# Mutations in a minibinder against a Propionibacteriales kinase

The target was a non-specific serine/threonine protein kinase from Propionibacteriales.

Target sequence, possibly a single domain: MWARAEWGALVQLQPSPVRVPFPVSFDSNELLMEFIDDGEGNAAPRLAQVRPDPEALDTLWRQFREIVLALAATGHTHGDLSPYNLLVAPGVDGSPHGQLVVIDLPQLVDVVVNPDGFDYLRRDIVNVATWFAARRAQADAESLFAEAVAVLY

Starting minibinder: MKRKFWLSIPVSAKDAKEIEENFDEVVEEILEILKRKKIKGFTKEKIEKAVEEDIKENPKLPYIKLLLEID

The predicted pose of the binder on its target:
């Protein structure tokens, strides 16, 4: 069941530095989890929906890189990552550029065990890096993929 | 102020296309789940809007995400 898989992924990622919605409860096939707000009670926007300036793009790219590497450190990749599955929420410590939050995790992939795991890892990176590159950020997908592979070993 | 949560409800449909083809049935399925769970605060119109938005945002996932507000 997708809700059970997402609950498992959210719980598994709690020790990691990757920000995900807090998993509040799981009952039957219904999942209750943290609402990620914009600081004013509305849903935080998806990365696909924001128009960051160059300084913000640079900061968000570094956060995305750190997310990829932190997931890889646990042996995982999202499995269907895109600018629609990253929220931009108010950051801790008052960062003016926001903080990426990873959502929609029922397809979390074990990169080593899954025979297509490295393909999923590359695809996750490329899908998001393409969004940044289209906005003229310095988004080197190949370098990030190599870094993530190095973390797995 | 109300506390807000995401409530993910799995539906019988397999993807966004099947949800669209069976829209009224999916909405009724969600209404019955909320009734069984004794979750209040959802009109049929709110559920319809949530399903329409989820089809656009998450075409591959067979679950509907509702905004739950608790006092």
């Amino acid at each position: 069941m997708w809700a059970r898989a997402e609950w498992g992924a959210l719980v598994q990622l709690q020790p990691s530095p990757v920000r995900v919605p807090f998993p509040v409860s799981f009952d039957s096939n219904e999942l209750l989890m943290e609402f990620i707000d914009d600081g004013e009670g509305n849903a935080a926007p998806r990365l696909a929906q924001v128009r960051p300036d160059p300084e913000a793009l640079d900061t968000l790219w570094r956060q995305f890189r750190e997310i990829v590497l932190a997931l890889a450190a646990t042996g995982h990749t999202h499995g269907d990552l895109s600018p629609y599955n990253l929220l931009v929420a108010p950051g801790v410590d008052g960062s003016p550029h926001g903080q990426l939050v990873v959502i929609d995790l029922p397809q979390l992939v074990d990169v080593v065990v899954n025979p297509d795991g490295f393909d999923y890892l590359r695809r996750d990176i490329v899908n998001v890096a393409t969004w940044f590159a289209a906005r003229r950020a310095q988004a080197d997908a190949e370098s990030l993929f190599a870094e993530a592979v190095a973390v797995l070993y | 102020m109300k506390r807000k949560f995401w409530l993910s409800i799995p539906v019988s449909a397999k993807d966004a296309k099947e949800i669209e083809e069976n829209f009224d049935e999916v909405v009724e399925e969600i209404l019955e789940i909320l009734k069984r769970k004794k979750i209040k605060g959802f009109t049929k119109e709110k559920i319809e809007k949530a399903v329409e938005e989820d089809i656009k945002e998450n075409p591959k996932l067979p679950y509907i995400k509702l905004l739950l507000e608790i006092d």

All structures and binding effects described here were predicted, and none was measured.

## The binder's first helix and loop

The first variant combined K37E and L61F, and predicted binding was essentially unchanged. The starting design had no reliable docked position. In the variant, the binder's F61 lay against target W2, D80 and Q107, while helix residue E37 met the like charge of target E30. A packing gain and a repulsion may have offset each other.

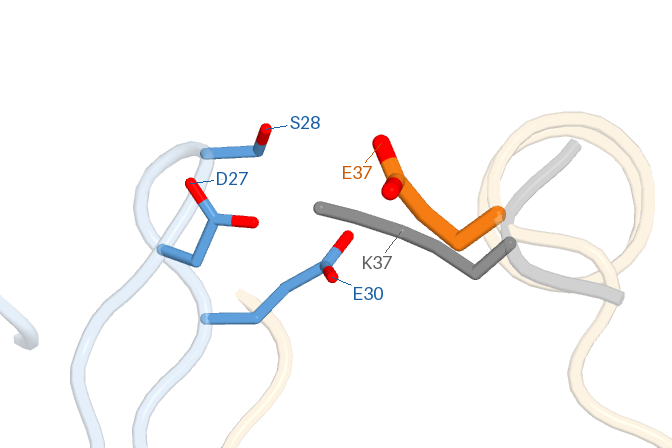
K37E near target D27, S28 and E30, with the old side chain gray, the new one orange and target residues blue. Each close-up shows one of several predicted models, with close polar atoms joined by dashes; the text counts only contacts that most of the models share.

N58H, in a binder loop, scored about level with the start. The histidine hydrogen-bonded to target R46 and D104, but these polar contacts brought no clear benefit.

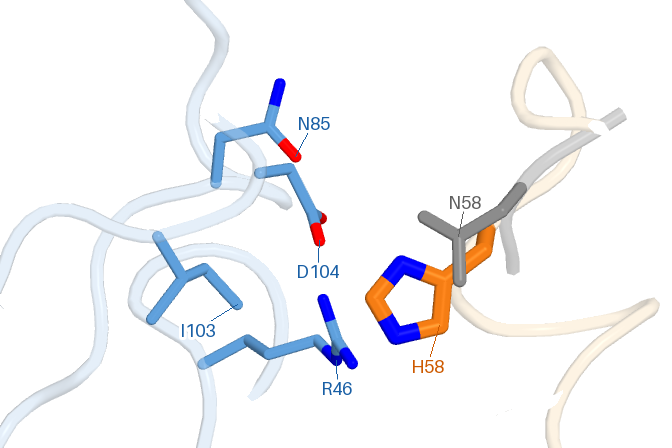
N58H with target R46, N85, I103 and D104.

## The first strand and its neighbors

With L7N and L61V, predicted affinity fell. Neither this variant nor the start docked convincingly, so contacts could not explain the decline.

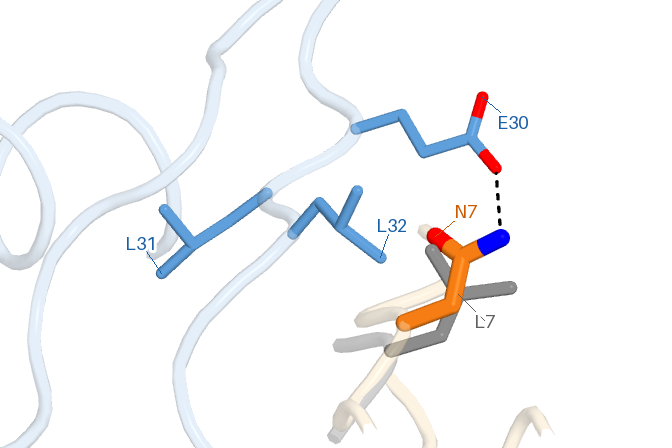
L7N with target E30, L31 and L32.

Pairing F5Y with K37R left predicted binding about the same. Both mutations preserved the character of the side chain, aromatic or positive, and the binder's placement stayed uncertain.

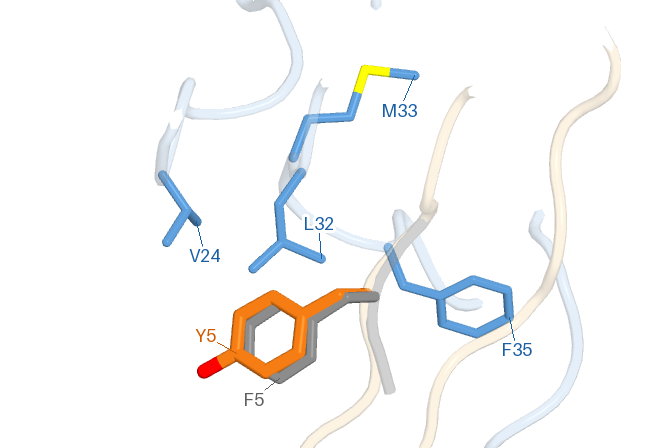
F5Y with target V24, L32, M33 and F35.

S8I, in the binder's first strand, was computed to be highly favorable and became the running best. The binder now docked in a defined position, with I8 resting on target L31 and M33 and hydrogen-bonding to L31 backbone to backbone. Isoleucine favors strand geometry and offers a nonpolar surface that serine lacks, so it probably supported both strand pairing and hydrophobic packing.

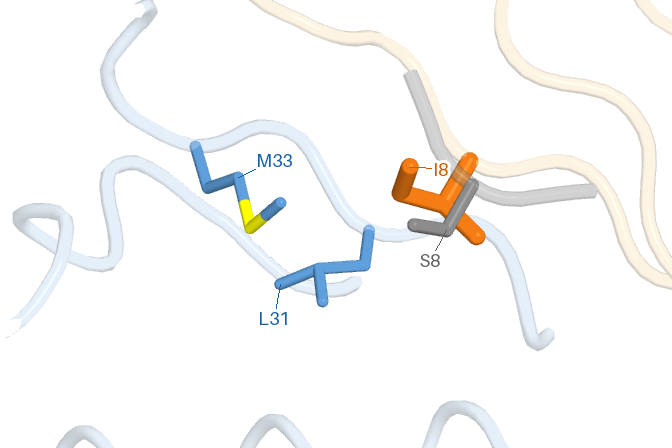
S8I with target L31 and M33.

The modelled interaction got much weaker with F5L, I8W and Y63W together. Previously, the binder's F5 had covered target V24, L32 and M33, I8 had met L31 and M33, and Y63 had touched W2. The variant had no dependable placement. Tryptophan may have been too bulky at position 8, although either accompanying mutation could have contributed.

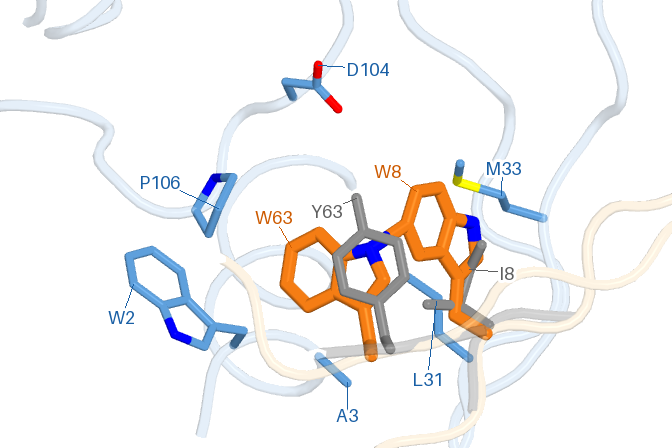
I8W and Y63W with target W2, A3, L31, M33, D104 and P106.

P10E scored about the same as the running best and was not kept. Proline had rested against target A3, N29 and E30. Glutamate instead hydrogen-bonded to the backbone of target M1, W2 and A3, and its own backbone paired with N29. Meanwhile, binder I9 and R36 lost their packing and salt bridge, respectively, with target E30, which may have cancelled any gain.

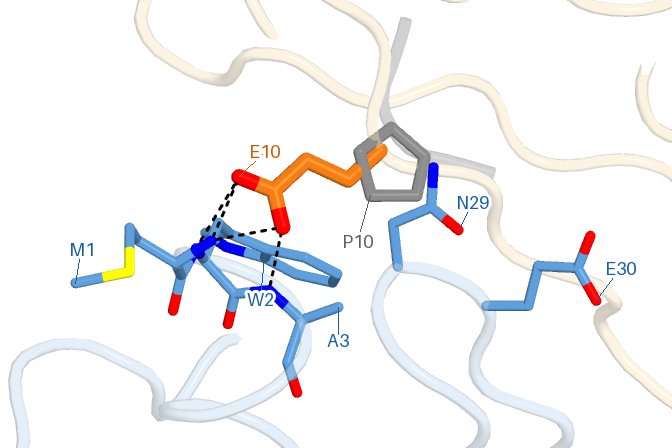
P10E with target M1, W2, A3, N29 and E30.

Predicted affinity rose with I33V, which was carried forward. This residue in the binder's first helix lay against target E30 both before and after. The shorter side chain may have let the helix settle more comfortably, but the contacts did not reveal a cause.

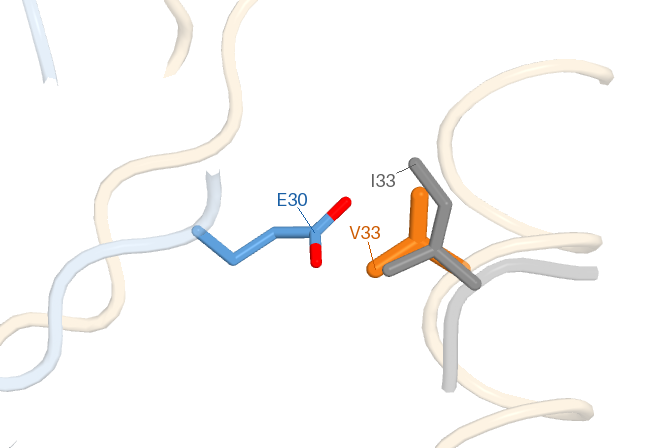
I33V with target E30.

A variant carrying K4H, I8P and L67Y scored far below the running best and no longer docked reliably. Binder K4 and L67 had both contacted target F35, and K4 had hydrogen-bonded to the G41 backbone. I8 had touched target W2 and paired with L31. Proline lacks a backbone amide hydrogen and fits poorly within a sheet, making I8P a plausible cause, though it was not tested alone.

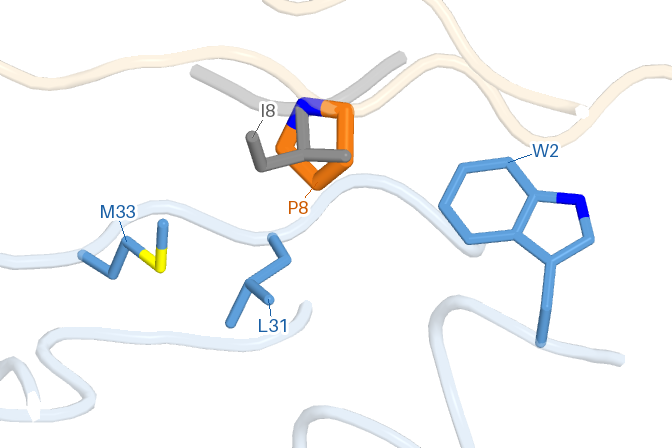
I8P, with the variant laid onto the earlier design's pose, beside target W2, L31 and M33.

P10E was tried again, now alongside V33, and predicted binding was again unchanged. Where proline had touched target N29 and E30, glutamate bonded to the W2 and A3 backbone and paired with N29. Binder R36 lost a hydrogen bond to target S28, so new bonds again came with a loss elsewhere.

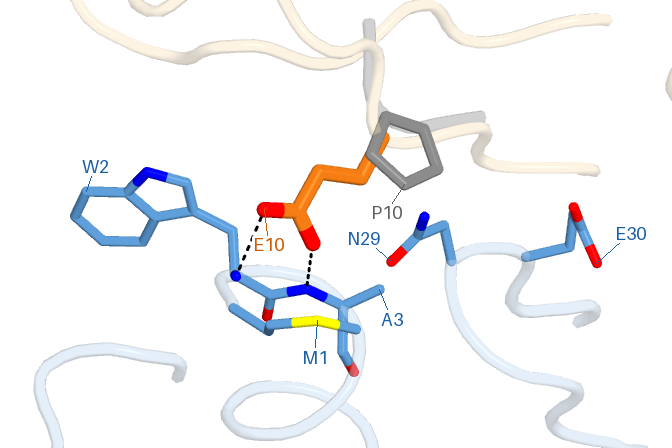
P10E with target M1, W2, A3, N29 and E30.

## Around the target's N-terminus and strands

Predicted binding was improved by N58Q with Y63L, and both entered the running best. Binder N58 had only grazed target R46, and Q58 made no consistent contact. In the second strand, L63 retained the tyrosine's contact with target W2 and added A3. Binder L61 also reached target W2 and P106, while K60 formed a salt bridge with D80. A smaller nonpolar residue at position 63 may have let the adjoining loop approach, but the two mutations were not separated.

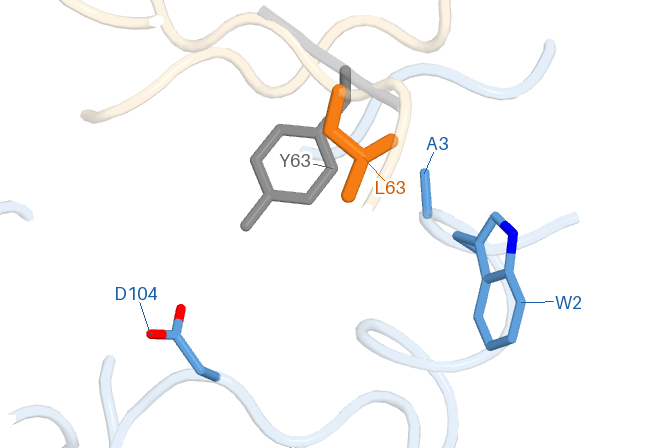
Y63L with target W2, A3 and D104.

The combination of F5Y, P10E and D54S scored above the running best and replaced it. Y5 covered target V24, L32 and M33, as phenylalanine had. E10 traded proline's packing on target N29 and E30 for M1 and W2, and formed its earlier hydrogen bonds to W2, A3 and N29. Position 54 stayed clear of the target.

Elsewhere, binder R36 exchanged its hydrogen bond to target S28 for a salt bridge with D27. Binder K37 lost a bond to the D27 backbone, and the K60 salt bridge disappeared. Since P10E alone had been neutral in earlier designs, and the other two were never isolated, no single mutation could be credited.

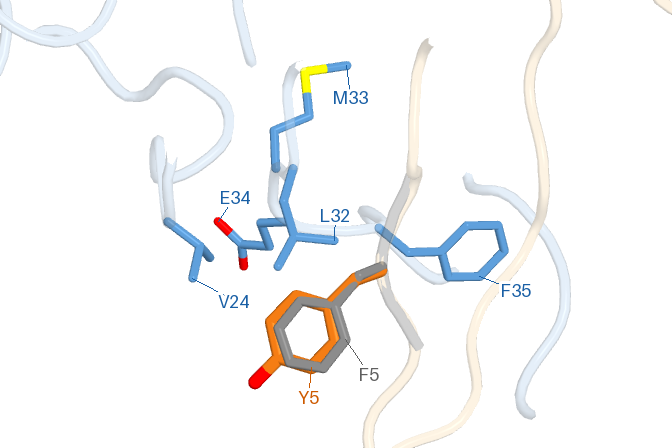
F5Y with target V24, L32, M33, E34 and F35.

## The margins of the interface

L68I, in the second strand, was computed to be neutral and was set aside. Leucine had only brushed target L32, and isoleucine made no lasting contact. Binder L7 gained packing on L32 and E10 bonded to the target's M1 backbone, without a net benefit.

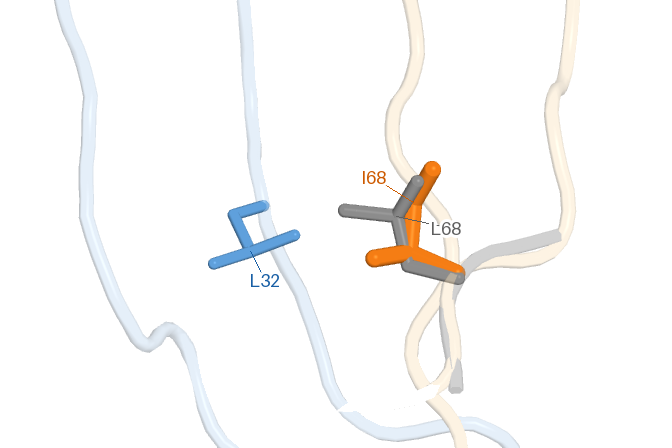
L68I with target L32.

The modelled interaction held steady with F42L, which was not retained. Neither side chain at this binder loop position consistently reached the target.

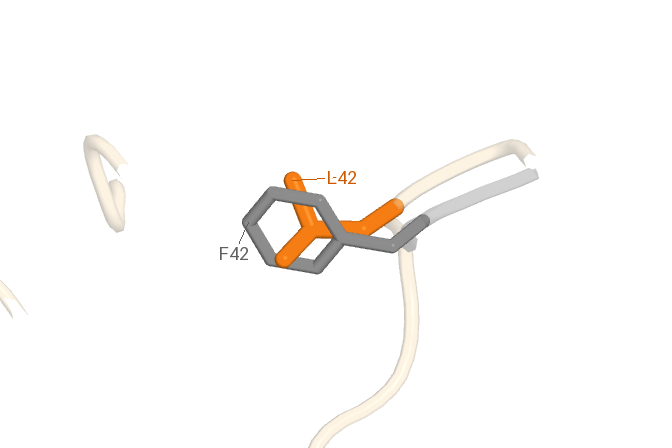
F42L, with no target residue close enough to be drawn.

K38G with A50S also scored level with the running best and was not adopted. Neither position engaged the target before or after, yet other contacts shifted. Binder Q58, L61 and L63 gained packing on target D104, P106 and A3, respectively. In exchange, K4 and E10 lost backbone pairing with target F35 and N29, and Y5 left M33.

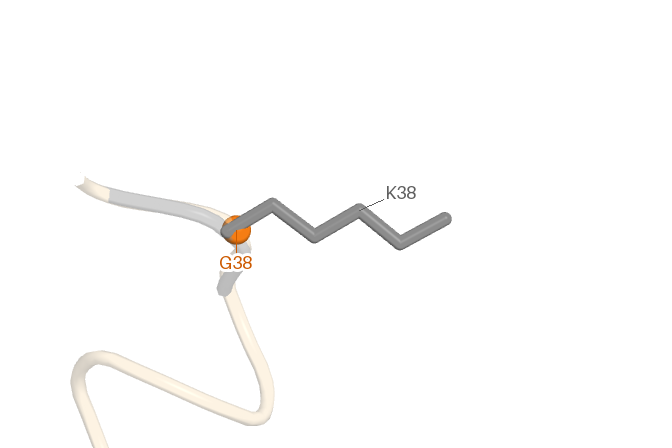
K38G, with the old binder laid onto the new pose and no target residue close enough to be drawn.

Predicted affinity fell sharply with K4E and L68F. Binder E4 still touched target F35 but lost the lysine's backbone pairing with it and the hydrogen bond to the G41 backbone. F68 pressed on target L32, which leucine had scarcely reached, and E10 gained packing on N29. The F35 pairing had disappeared in the previous variant at no net cost, so likelier causes were the lost G41 bond, the charge reversal on an acidic target, or crowding by F68.

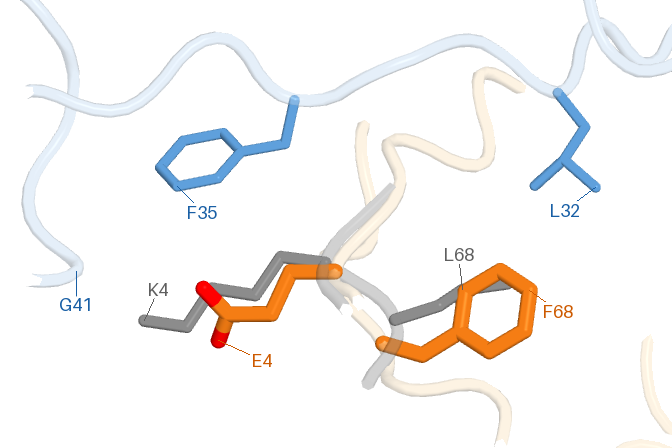
K4E and L68F with target L32, F35 and G41.

## The complete interface

The best design overall carried F5Y, S8I, P10E, I33V, D54S, N58Q and Y63L. It scored far above the start and had a confidently predicted interface.

Final sequence: MKRKYWLIIEVSAKDAKEIEENFDEVVEEILEVLKRKKIKGFTKEKIEKAVEESIKEQPKLPLIKLLLEID

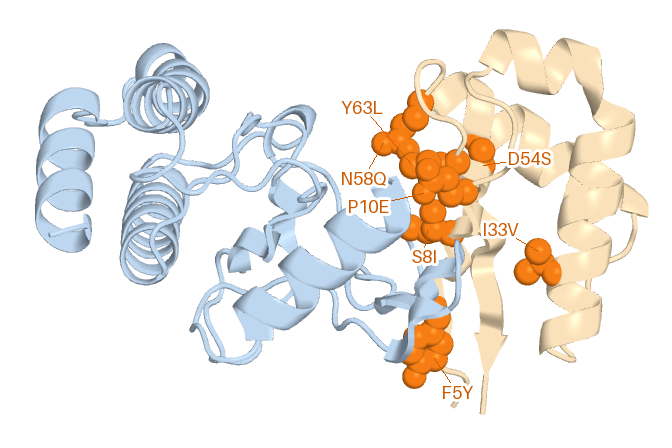
The final complex, with the target pale blue, the binder pale orange and side chains that differ from the start as orange spheres.

The predictions favored a binder strand that paired along the target's backbone, with binder K4, W6, I8 and E10 bonding to F35, M33, L31 and N29, respectively. The clearest preference was for a medium-sized hydrophobic residue, isoleucine, at position 8. Aromatic side chains suited position 5, over target V24, L32 and M33, and position 6, over M33 and F35. Binder leucines completed the nonpolar surface, with L61 and L63 on target W2 and L67 on F35.

Around this core, the favored design placed binder R36 and K37 against the target's acidic D27 and E30, the compact V33 beside E30, and E57 against target R46. Lysine at position 4 reached the target's G41 backbone, while glutamate and proline were both tolerated at position 10.

The predictions argued against proline or tryptophan at position 8, and against an acidic residue at position 4 together with added bulk at 68. These mutations were only tried in combinations, so their individual costs remained uncertain.